# Fitting a helical minibinder to an outer membrane barrel

A phenylalanine juts from one strand of our target, an outer membrane beta-barrel protein from *Thaumasiovibrio subtropicus*, and several side chains of a 63-residue minibinder gather around its ring. We mutate this binder one position at a time, comparing each design with the best design so far. All structures and effects here come from computer prediction, and none is measured.

The target, possibly one domain of the full protein: MKNVNKALGIISITTLLMSPSVFANDWFIGAGVGYQSDTIKGHNYKKDSEDMSYQLRGGVIIDNQHRFTGNWSYTDNKFDGTKLEQHLFYGSYDYLYSVGQHSYLFGGVSMGVSDNKVFGKASTDFLWGAQVGAGIRINDNISTEIGYQYFDQDYSRGGYKIDDTHQIMASINYHF

The starting binder: QQSQQQRQRRRALLQVASTLVSFLLSMLLYVAEKNDDDVSEKMQAGIEFLIELAEELEKELQQ

The predicted pose of the binder on its target:
């Protein structure tokens, strides 16, 4: 109760404090394709699930060092003849470290929610993670990245648990 | 005399961070309400962390 009321006040104040100076920075949208591995546990059961994953992203880079990104990732997983449909919605902060004139490394953290559909039953659960990777700024408008993402999905349903989620993603971003 | 450009970049950083935190907090609170009283310990910790972070960011923005 107390946290909910306090949070609502914070959200309202923050929205009113946005200023145009944010729009003078490096904005981007991007897409990626990759590979996701989930460890799924149940009663006397443990199996890794590995499937293609897709990502859409948008965000801003400030001072060529601080990246704030909104992300949507989709994985259509086939697990033991059963469809596992997963959507990840998360925000990320990354620090970008320049290596030469056109290359960079990045590392950061993510937080959000996972929306899982297992055996036709949907659930929405807490998600947090961390990422590292490298990228190349090809020119003023285009960058490409390869990244590794770890997620902790807080999922436990129907005797099954998603223990660890690992994702390798190749992405391309367009900068305005 | 402090660089106006540095001050403007600091303010932009704080504003974007605060906006992201607010959106994440809104999303988590929505999910928590849909889950009623069955909110996990990890989710509660995440919400509390975001509240504390939002307060610090707003404090920095008022300076």
């Amino acid at each position: 109760m107390k946290n909910v009321n306090k949070a609502l006040g914070i959200i309202s104040i923050t929205t009113l404090l946005m200023s145009p100076s944010v729009f003078a920075n490096d904005w981007f949208i991007g897409a990626g394709v990759g590979y996701q591995s989930d460890t799924i546990k149940g009663h006397n059961y443990k199996k890794d699930s590995e499937d293609m994953s897709y990502q859409l992203r948008g965000g801003v880079i400030i001072d060529n060092q601080h990246r704030f990104t909104g992300n949507w990732s989709y994985t259509d997983n086939k697990f033991d003849g059963t469809k596992l449909e997963q959507h990840l919605f998360y925000g990320s902060y990354d620090y970008l470290y320049s290596v030469g004139q056109h290359s960079y490394l990045f590392g950061g953290v993510s937080m959000g929610v996972s929306d899982n559909k297992v055996f036709g039953k949907a659930s929405t659960d807490f998600l947090w993670g961390a990422q590292v990777g490298a990228g190349i700024r090809i020119n003023d408008n285009i960058s490409t990245e390869i990244g590794y993402q770890y997620f902790d999905q807080d999922y436990s349903r129907g005797g099954y648990k998603i223990d660890d989620t690992h994702q390798i993603m190749a992405s391309i971003n367009y900068h305005f | 005399q402090q660089s106006q450009q540095q001050r403007q970049r600091r303010r932009a950083l704080l504003q974007v961070a605060s906006t992201l935190v607010s959106f994440l907090l809104s999303m988590l609170l929505y999910v928590a309400e849909k889950n009623d009283d069955d909110v996990s310990e990890k989710m509660q910790a995440g919400i509390e962390f975001l509240i504390e972070l939002a307060e610090e960011l707003e404090k920095e923005l008022q300076q």

That phenylalanine is the target's Phe68, met by the binder's Leu13, Val16, Ala17 and Leu20. Both binder helices reach the barrel's strands as well as a helical stretch at the target's N-terminus.

## Valine in place of Thr19

The binder's Thr19, in its first helix, rests against the target's Met18. In which direction does valine push predicted binding? Nowhere; it stays about level, and we keep threonine. Valine is similar in shape and makes the same contact, so the hydroxyl seems dispensable.

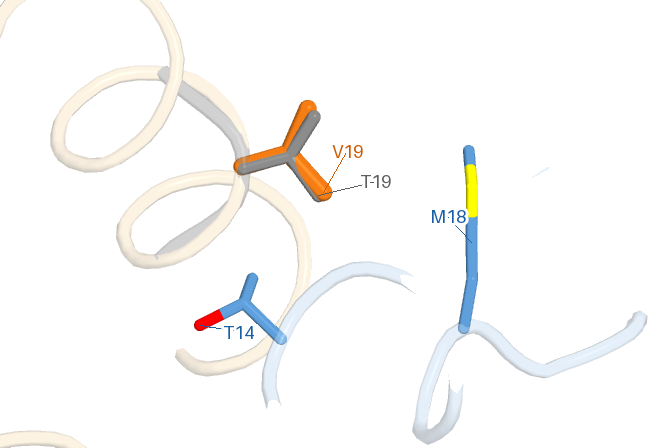
Valine in place of Thr19 near the target's Thr14 and Met18, with the old side chain gray, the new one orange and target residues blue. Throughout, dashed lines are the polar contacts of just the one model drawn; a bond that most other predictions lack is treated as absent in the text.

## Phenylalanine in place of Met43

Met43, in the binder's second helix, leans on the target's Phe126. Can you tell how binding shifts, if at all, with phenylalanine here? The prediction shifts downward, so methionine stays. No reliable pose emerges to explain why, though a rigid ring may not fit where a flexible chain does.

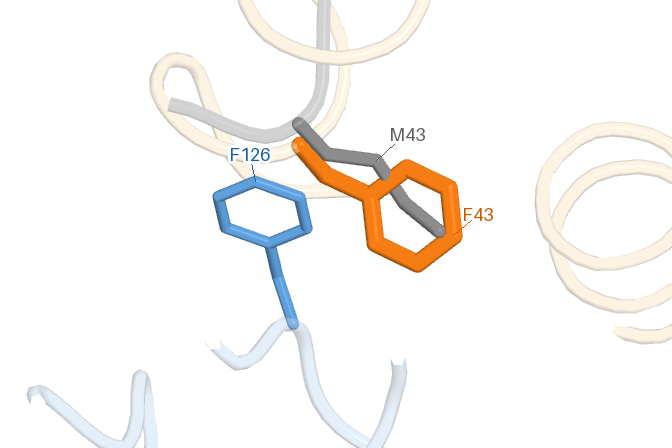
Phenylalanine in place of Met43, with the target's Phe126.

## Lysine in place of Asn35

At the end of the first helix, the binder's Asn35 only grazes the target's Thr124. Does lysine bring about stronger predicted binding than the best design so far? Yes, and we carry it forward.

Lysine hydrogen-bonds to the backbone of the target's Thr124 and forms a salt bridge with its Asp125. Length and positive charge probably both help, despite the like charge of the target's Arg157 nearby.

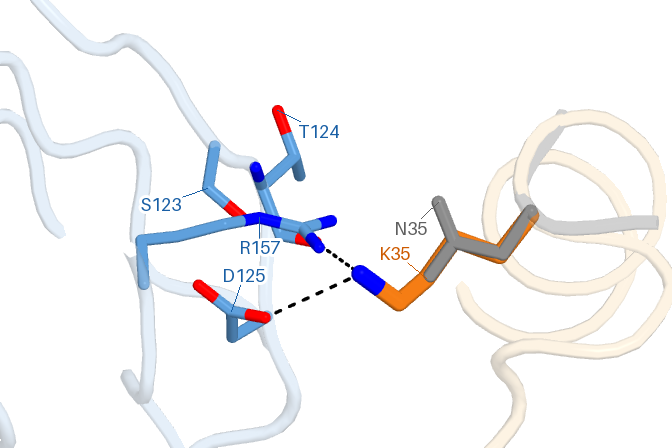
Lysine in place of Asn35, with the target's Ser123, Thr124, Asp125 and Arg157.

## Histidine in place of Leu20

The binder's Leu20, midway along the first helix, sits against the target's Phe68. Which way does histidine push modelled binding? Upward, and it joins Lys35 in the best design so far.

Histidine still meets the target's Phe68, adds contact with its Thr69 and Gly91, and hydrogen-bonds to the backbone of its Thr69 and Ser92. A flat ring with polar nitrogens plausibly suits a strand surface where glycine leaves the backbone accessible. Neighbors adjust too: the binder's Leu24 trades the target's Met111 for Gly91, while the binder's Leu28 picks up the target's Met111 and Gly112.

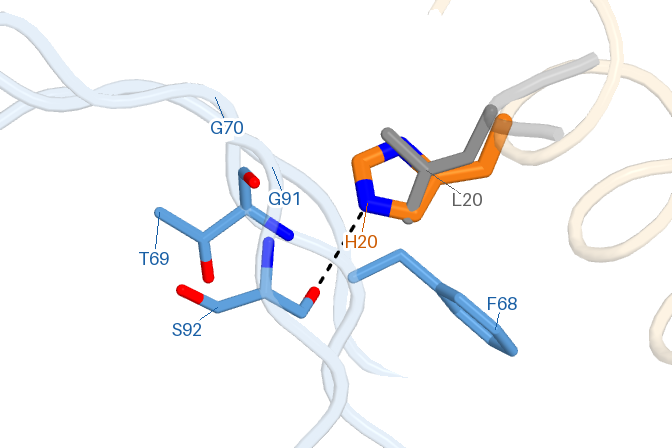
Histidine in place of Leu20, with the target's Phe68, Thr69, Gly70, Gly91 and Ser92.

## Glutamate in place of Ser26

Ser26, in the binder's first helix, just brushes the target's Ile11. How does predicted binding shift with glutamate? It hardly moves, and serine stays. Glutamate lies against that isoleucine, and the binder's Asp37 gains a salt bridge with the target's Arg157, but neither brings a clear benefit.

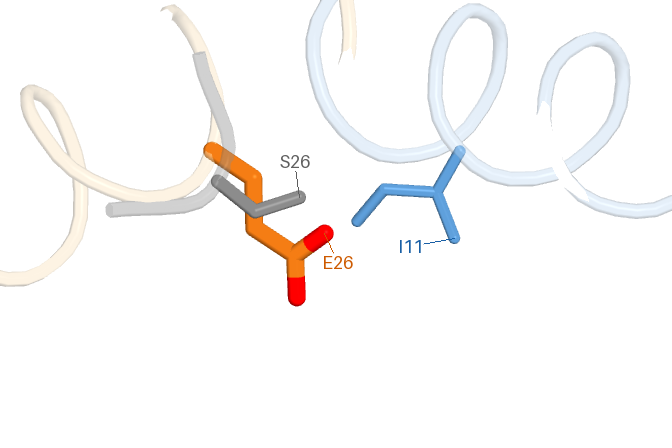
Glutamate in place of Ser26, with the target's Ile11.

## Arginine in place of Leu50

The binder's Leu50, in the second helix, nestles against the target's Met111. Does arginine give stronger binding? No, predicted binding weakens sharply, and we keep leucine. There is no trustworthy pose to inspect, but forcing a charge into a greasy contact is a likely cause.

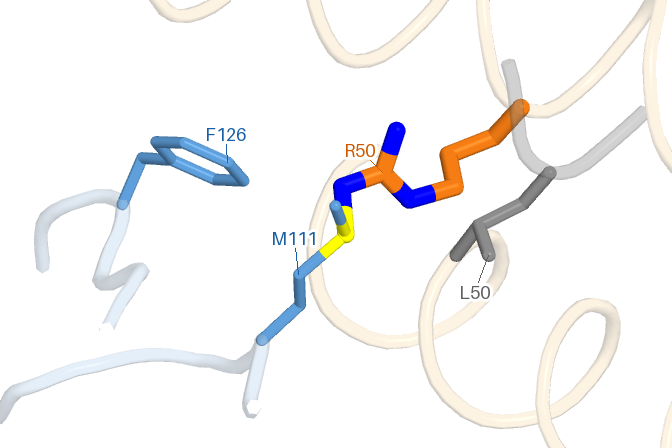
Arginine in place of Leu50, with the target's Met111 and Phe126.

## Serine in place of Glu58

Late in the second helix, the binder's Glu58 skims the target's Ile13. In which direction does serine push computed binding? Neither, really, so glutamate remains. Serine finds no lasting contact, suggesting little was at stake. Elsewhere, the binder's Glu55 loses its salt bridge with the target's Lys6, while the binder's Asp37 gains one with the target's Arg157.

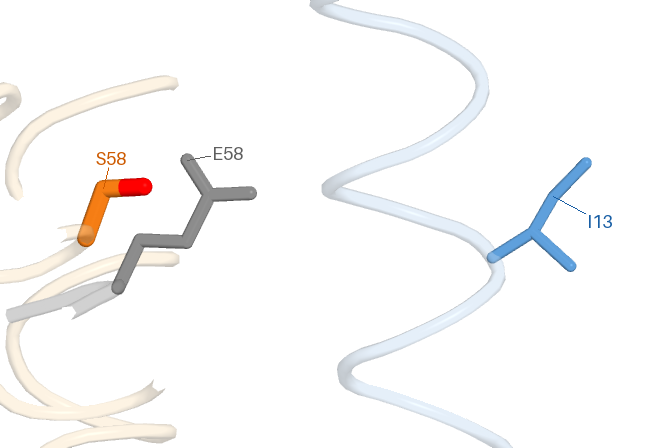
Serine in place of Glu58, with the target's Ile13.

## Valine in place of Ala12

The binder's Ala12, early in the first helix, scarcely reaches the target's Ser21. Can you say how binding shifts with valine? It is predicted to shift upward, and Val12 joins His20 and Lys35.

Valine fits against the target's Ser21, Val22 and Ile62, apparently filling space between helix and barrel that alanine leaves open. The binder's Gln8 and Gln15 also gain hydrogen bonds, to the target's Ser21 and Ser19 respectively.

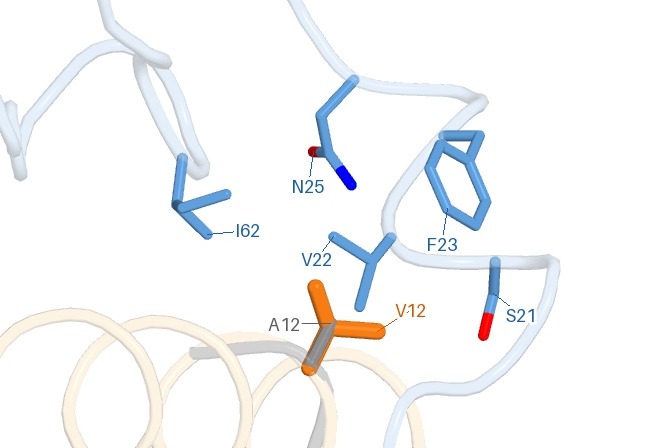
Valine in place of Ala12, with the target's Ser21, Val22, Phe23, Asn25 and Ile62.

## Glutamine in place of Leu24

One turn beyond His20, the binder's Leu24 covers the target's Gly91. Does glutamine strengthen predicted binding? No, it roughly matches the best design so far, which keeps leucine. Glutamine holds that contact and hydrogen-bonds to the backbone of the target's Gly91 and Met111. The new bonds may only repay the cost of burying a polar group.

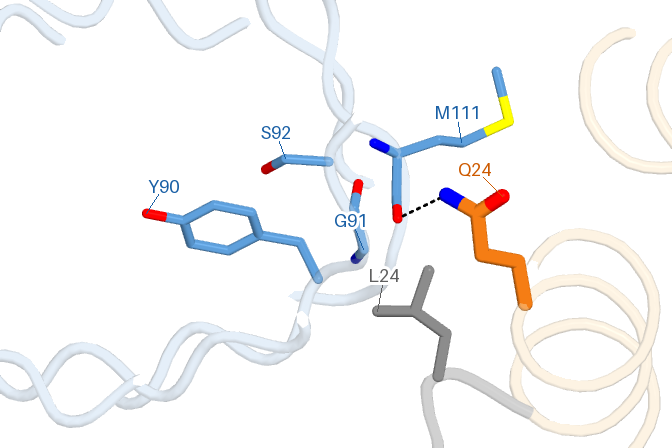
Glutamine in place of Leu24, with the target's Tyr90, Gly91, Ser92 and Met111.

## Arginine in place of Glu52

Glu52, in the binder's second helix, has no persistent target partner. Where does arginine push modelled binding? It stays about put, and we retain glutamate. Arginine finds no partner either, which probably explains why reversing the charge matters so little, although a few first-helix contacts drop away.

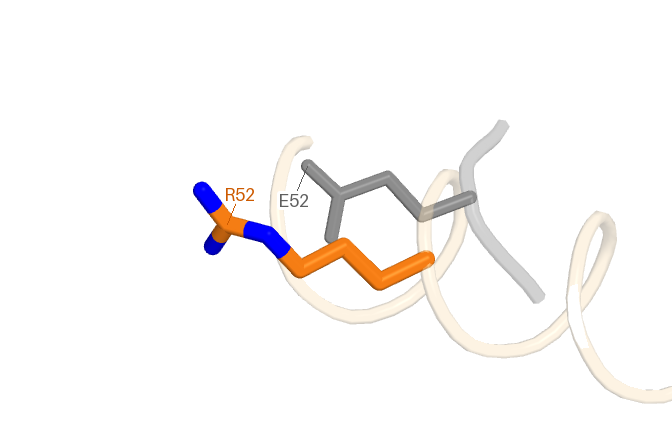
Arginine in place of Glu52, with no target residue near enough to draw.

## Asparagine in place of Gln15

In the first helix, the binder's Gln15 hydrogen-bonds to the target's Ser19 and the backbone of its Leu17. How does binding shift, if at all, with asparagine? The prediction barely changes, and glutamine stays. The shorter amide loses both bonds and only brushes that leucine, so they appear to contribute little.

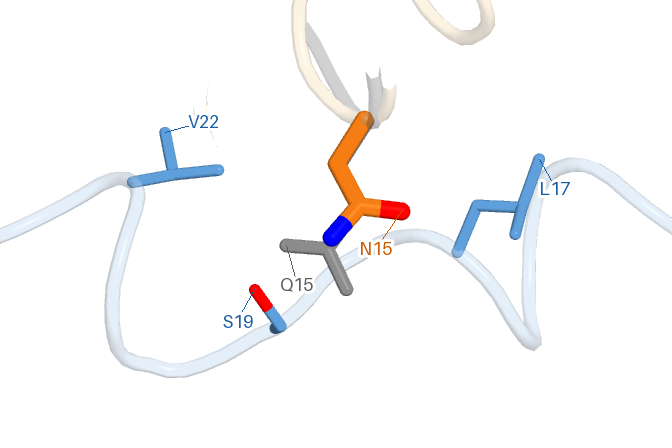
Asparagine in place of Gln15, with the target's Leu17, Ser19 and Val22.

## Glutamine in place of Glu58

The binder's Glu58 now lightly touches the target's Ile10, Ile13 and Thr14. Does glutamine bring stronger predicted binding? No, it is about equal, so glutamate stays. Glutamine settles against both isoleucines and hydrogen-bonds to the target's Thr14 and the backbone of its Ile10. As with serine, changing the contacts here makes little difference.

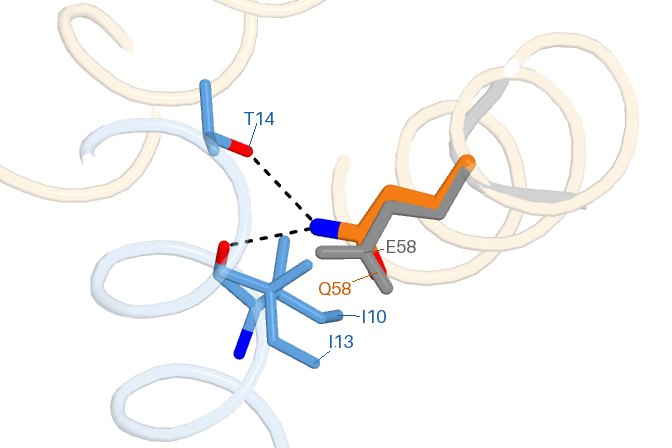
Glutamine in place of Glu58, with the target's Ile10, Ile13 and Thr14.

## Glutamine in place of Arg11

Arg11, in the binder's first helix, makes no regular contact with the target. Which way does glutamine move computed binding? Essentially nowhere, and arginine is kept. Glutamine also stays clear of the target, so charge here seems unimportant.

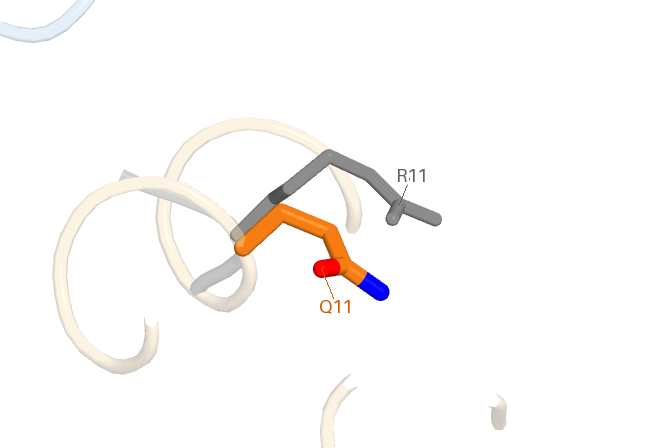
Glutamine in place of Arg11, with no target residue near enough to draw.

## Aspartate in place of Glu55

The binder's Glu55, in the second helix, lies against the target's Lys6 and forms a salt bridge with it. Can you tell how binding shifts with aspartate? It is expected to hold about steady, and we keep glutamate. The shorter acid loses touch with the target, hinting that the bridge is worth little.

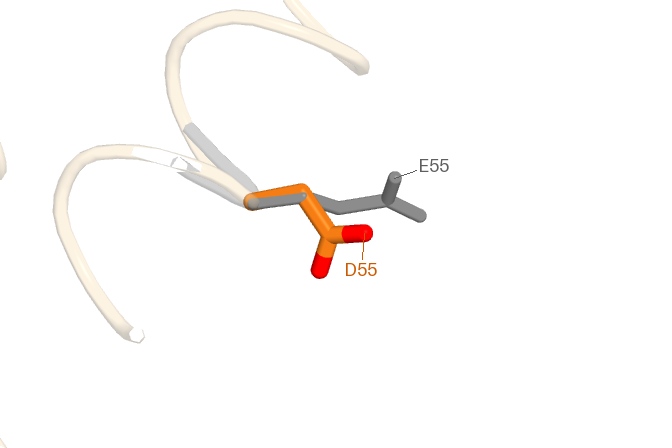
Aspartate in place of Glu55, with the old binder overlaid on the new pose and no target residue near enough to draw.

## Asparagine in place of Leu61

Near the binder's C-terminus, Leu61 grazes the target's Leu17. Does asparagine improve predicted binding? No, it comes out much the same, and leucine remains. Asparagine makes no stable contact, but leucine probably has little to give up.

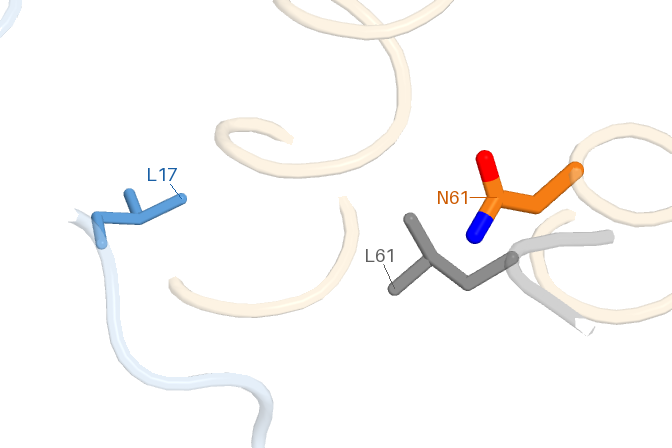
Asparagine in place of Leu61, with the target's Leu17.

## Histidine in place of Leu28

The binder's Leu28, in the first helix, fits against the target's Met111, Gly112 and Phe126. In which direction does histidine push predicted binding? Downward, so leucine stays.

Histidine hydrogen-bonds to the backbone of the target's Gly112 and still meets its Phe126, but loses its Met111. The binder's Lys42 also slips off that phenylalanine. Despite new contacts elsewhere, a polar ring seems a poor trade for leucine between these nonpolar side chains.

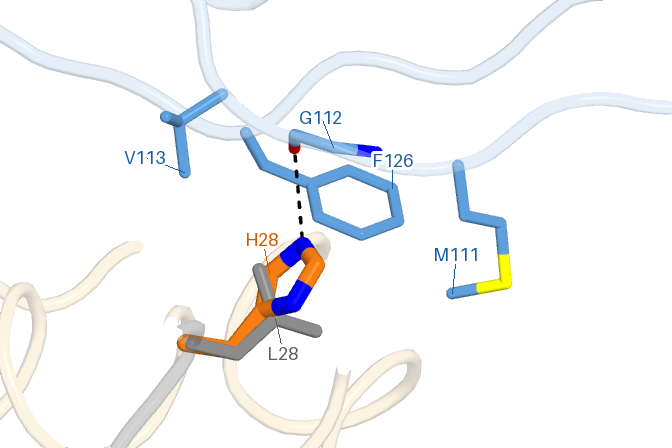
Histidine in place of Leu28, with the target's Met111, Gly112, Val113 and Phe126.

## Glutamine in place of Lys35

The binder's Lys35 bonds to the backbone of the target's Thr124 and pairs with its Asp125. How does modelled binding shift with glutamine? It shifts downward, and we keep lysine. Glutamine preserves the hydrogen bond but cannot form the salt bridge. Since neutral asparagine also trails lysine, charge looks like the deciding feature.

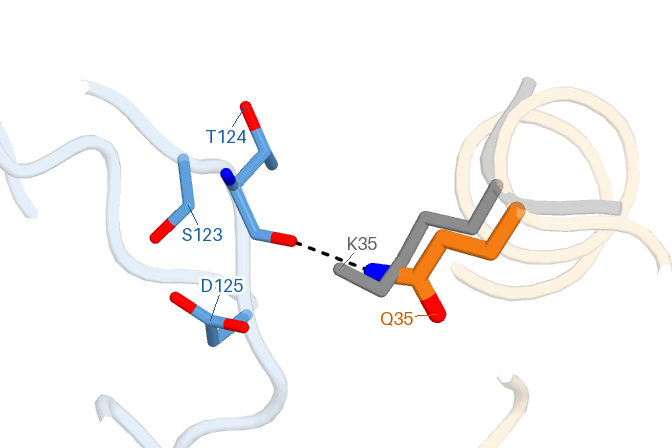
Glutamine in place of Lys35, with the target's Ser123, Thr124 and Asp125.

## Phenylalanine in place of Met27

Met27, in the binder's first helix, spans the target's Phe89, Gly112 and Val113. Does phenylalanine yield stronger predicted binding? No, the two are about even, and methionine stays. The ring misses the glycine but still meets the other two residues, so either hydrophobic side chain seems to serve.

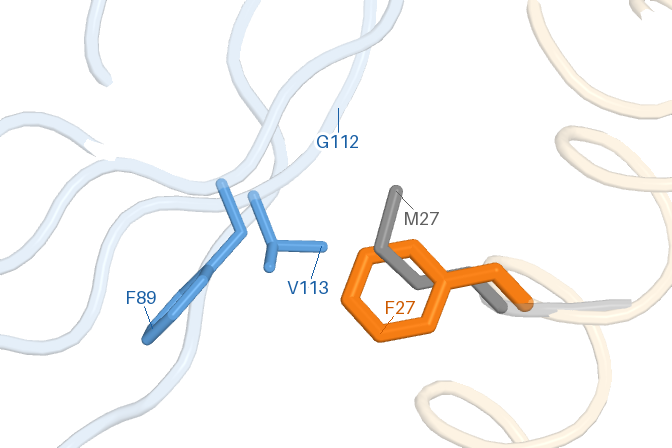
Phenylalanine in place of Met27, with the target's Phe89, Gly112 and Val113.

## Lysine in place of Glu55

The binder's Glu55 still pairs with the target's Lys6. Where does lysine push computed binding? It stays roughly level, and glutamate remains. The new lysine has no lasting target contact. Together with aspartate, this suggests the salt bridge is optional.

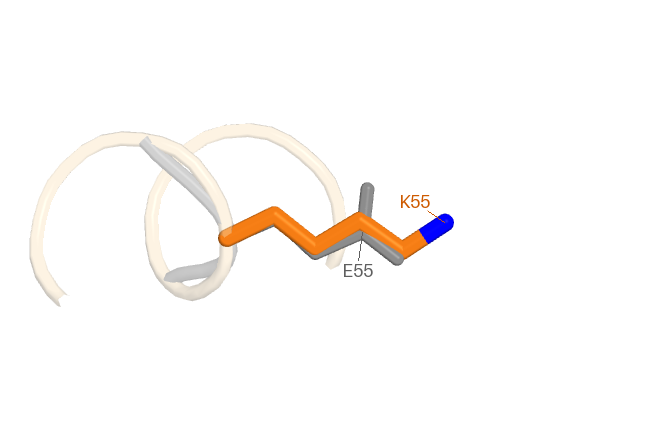
Lysine in place of Glu55, with the old binder overlaid on the new pose and no target residue near enough to draw.

## What this target wants

The best design overall carries Val12, His20 and Lys35. It is predicted to bind far better than the starting binder, with a confidently modelled interface.

Its sequence: QQSQQQRQRRRVLLQVASTHVSFLLSMLLYVAEKKDDDVSEKMQAGIEFLIELAEELEKELQQ

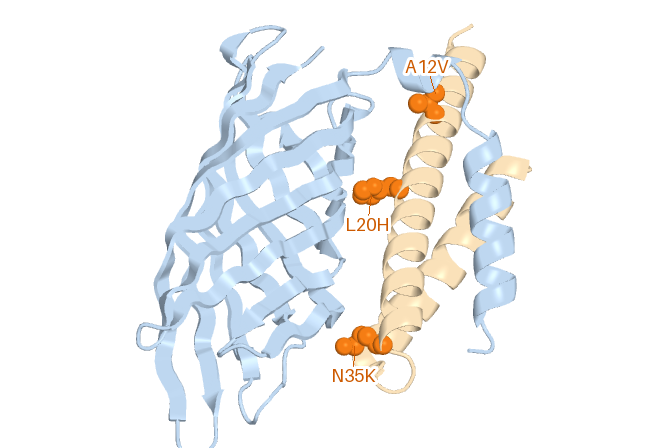
The final complex, with the target pale blue, the binder pale orange and the mutated side chains as orange spheres.

The predictions favor a largely hydrophobic binder face with a few well-placed polar groups. At binder position 12, they prefer a branched nonpolar side chain reaching the target's Val22 and Ile62. At 20, they favor histidine, which meets the target's Phe68 while bonding to strand backbone, and at 35, a positive charge within reach of the target's Asp125. The binder's Leu13, Val16 and Ala17 complete the cover over Phe68, though they go untested.

Around the target's Met111 and Phe126, the predictions favor keeping the binder's Leu28, Met43 and Leu50. Avoid a polar ring at 28, a rigid aromatic at 43 and, above all, arginine at 50.

Binder positions 11, 15, 19, 24, 26, 27, 52, 55, 58 and 61 tolerate the mutations tried. Extra hydrogen bonds alone do not reliably improve predicted binding; the gains come where a side chain suits the shape and chemistry of its particular patch.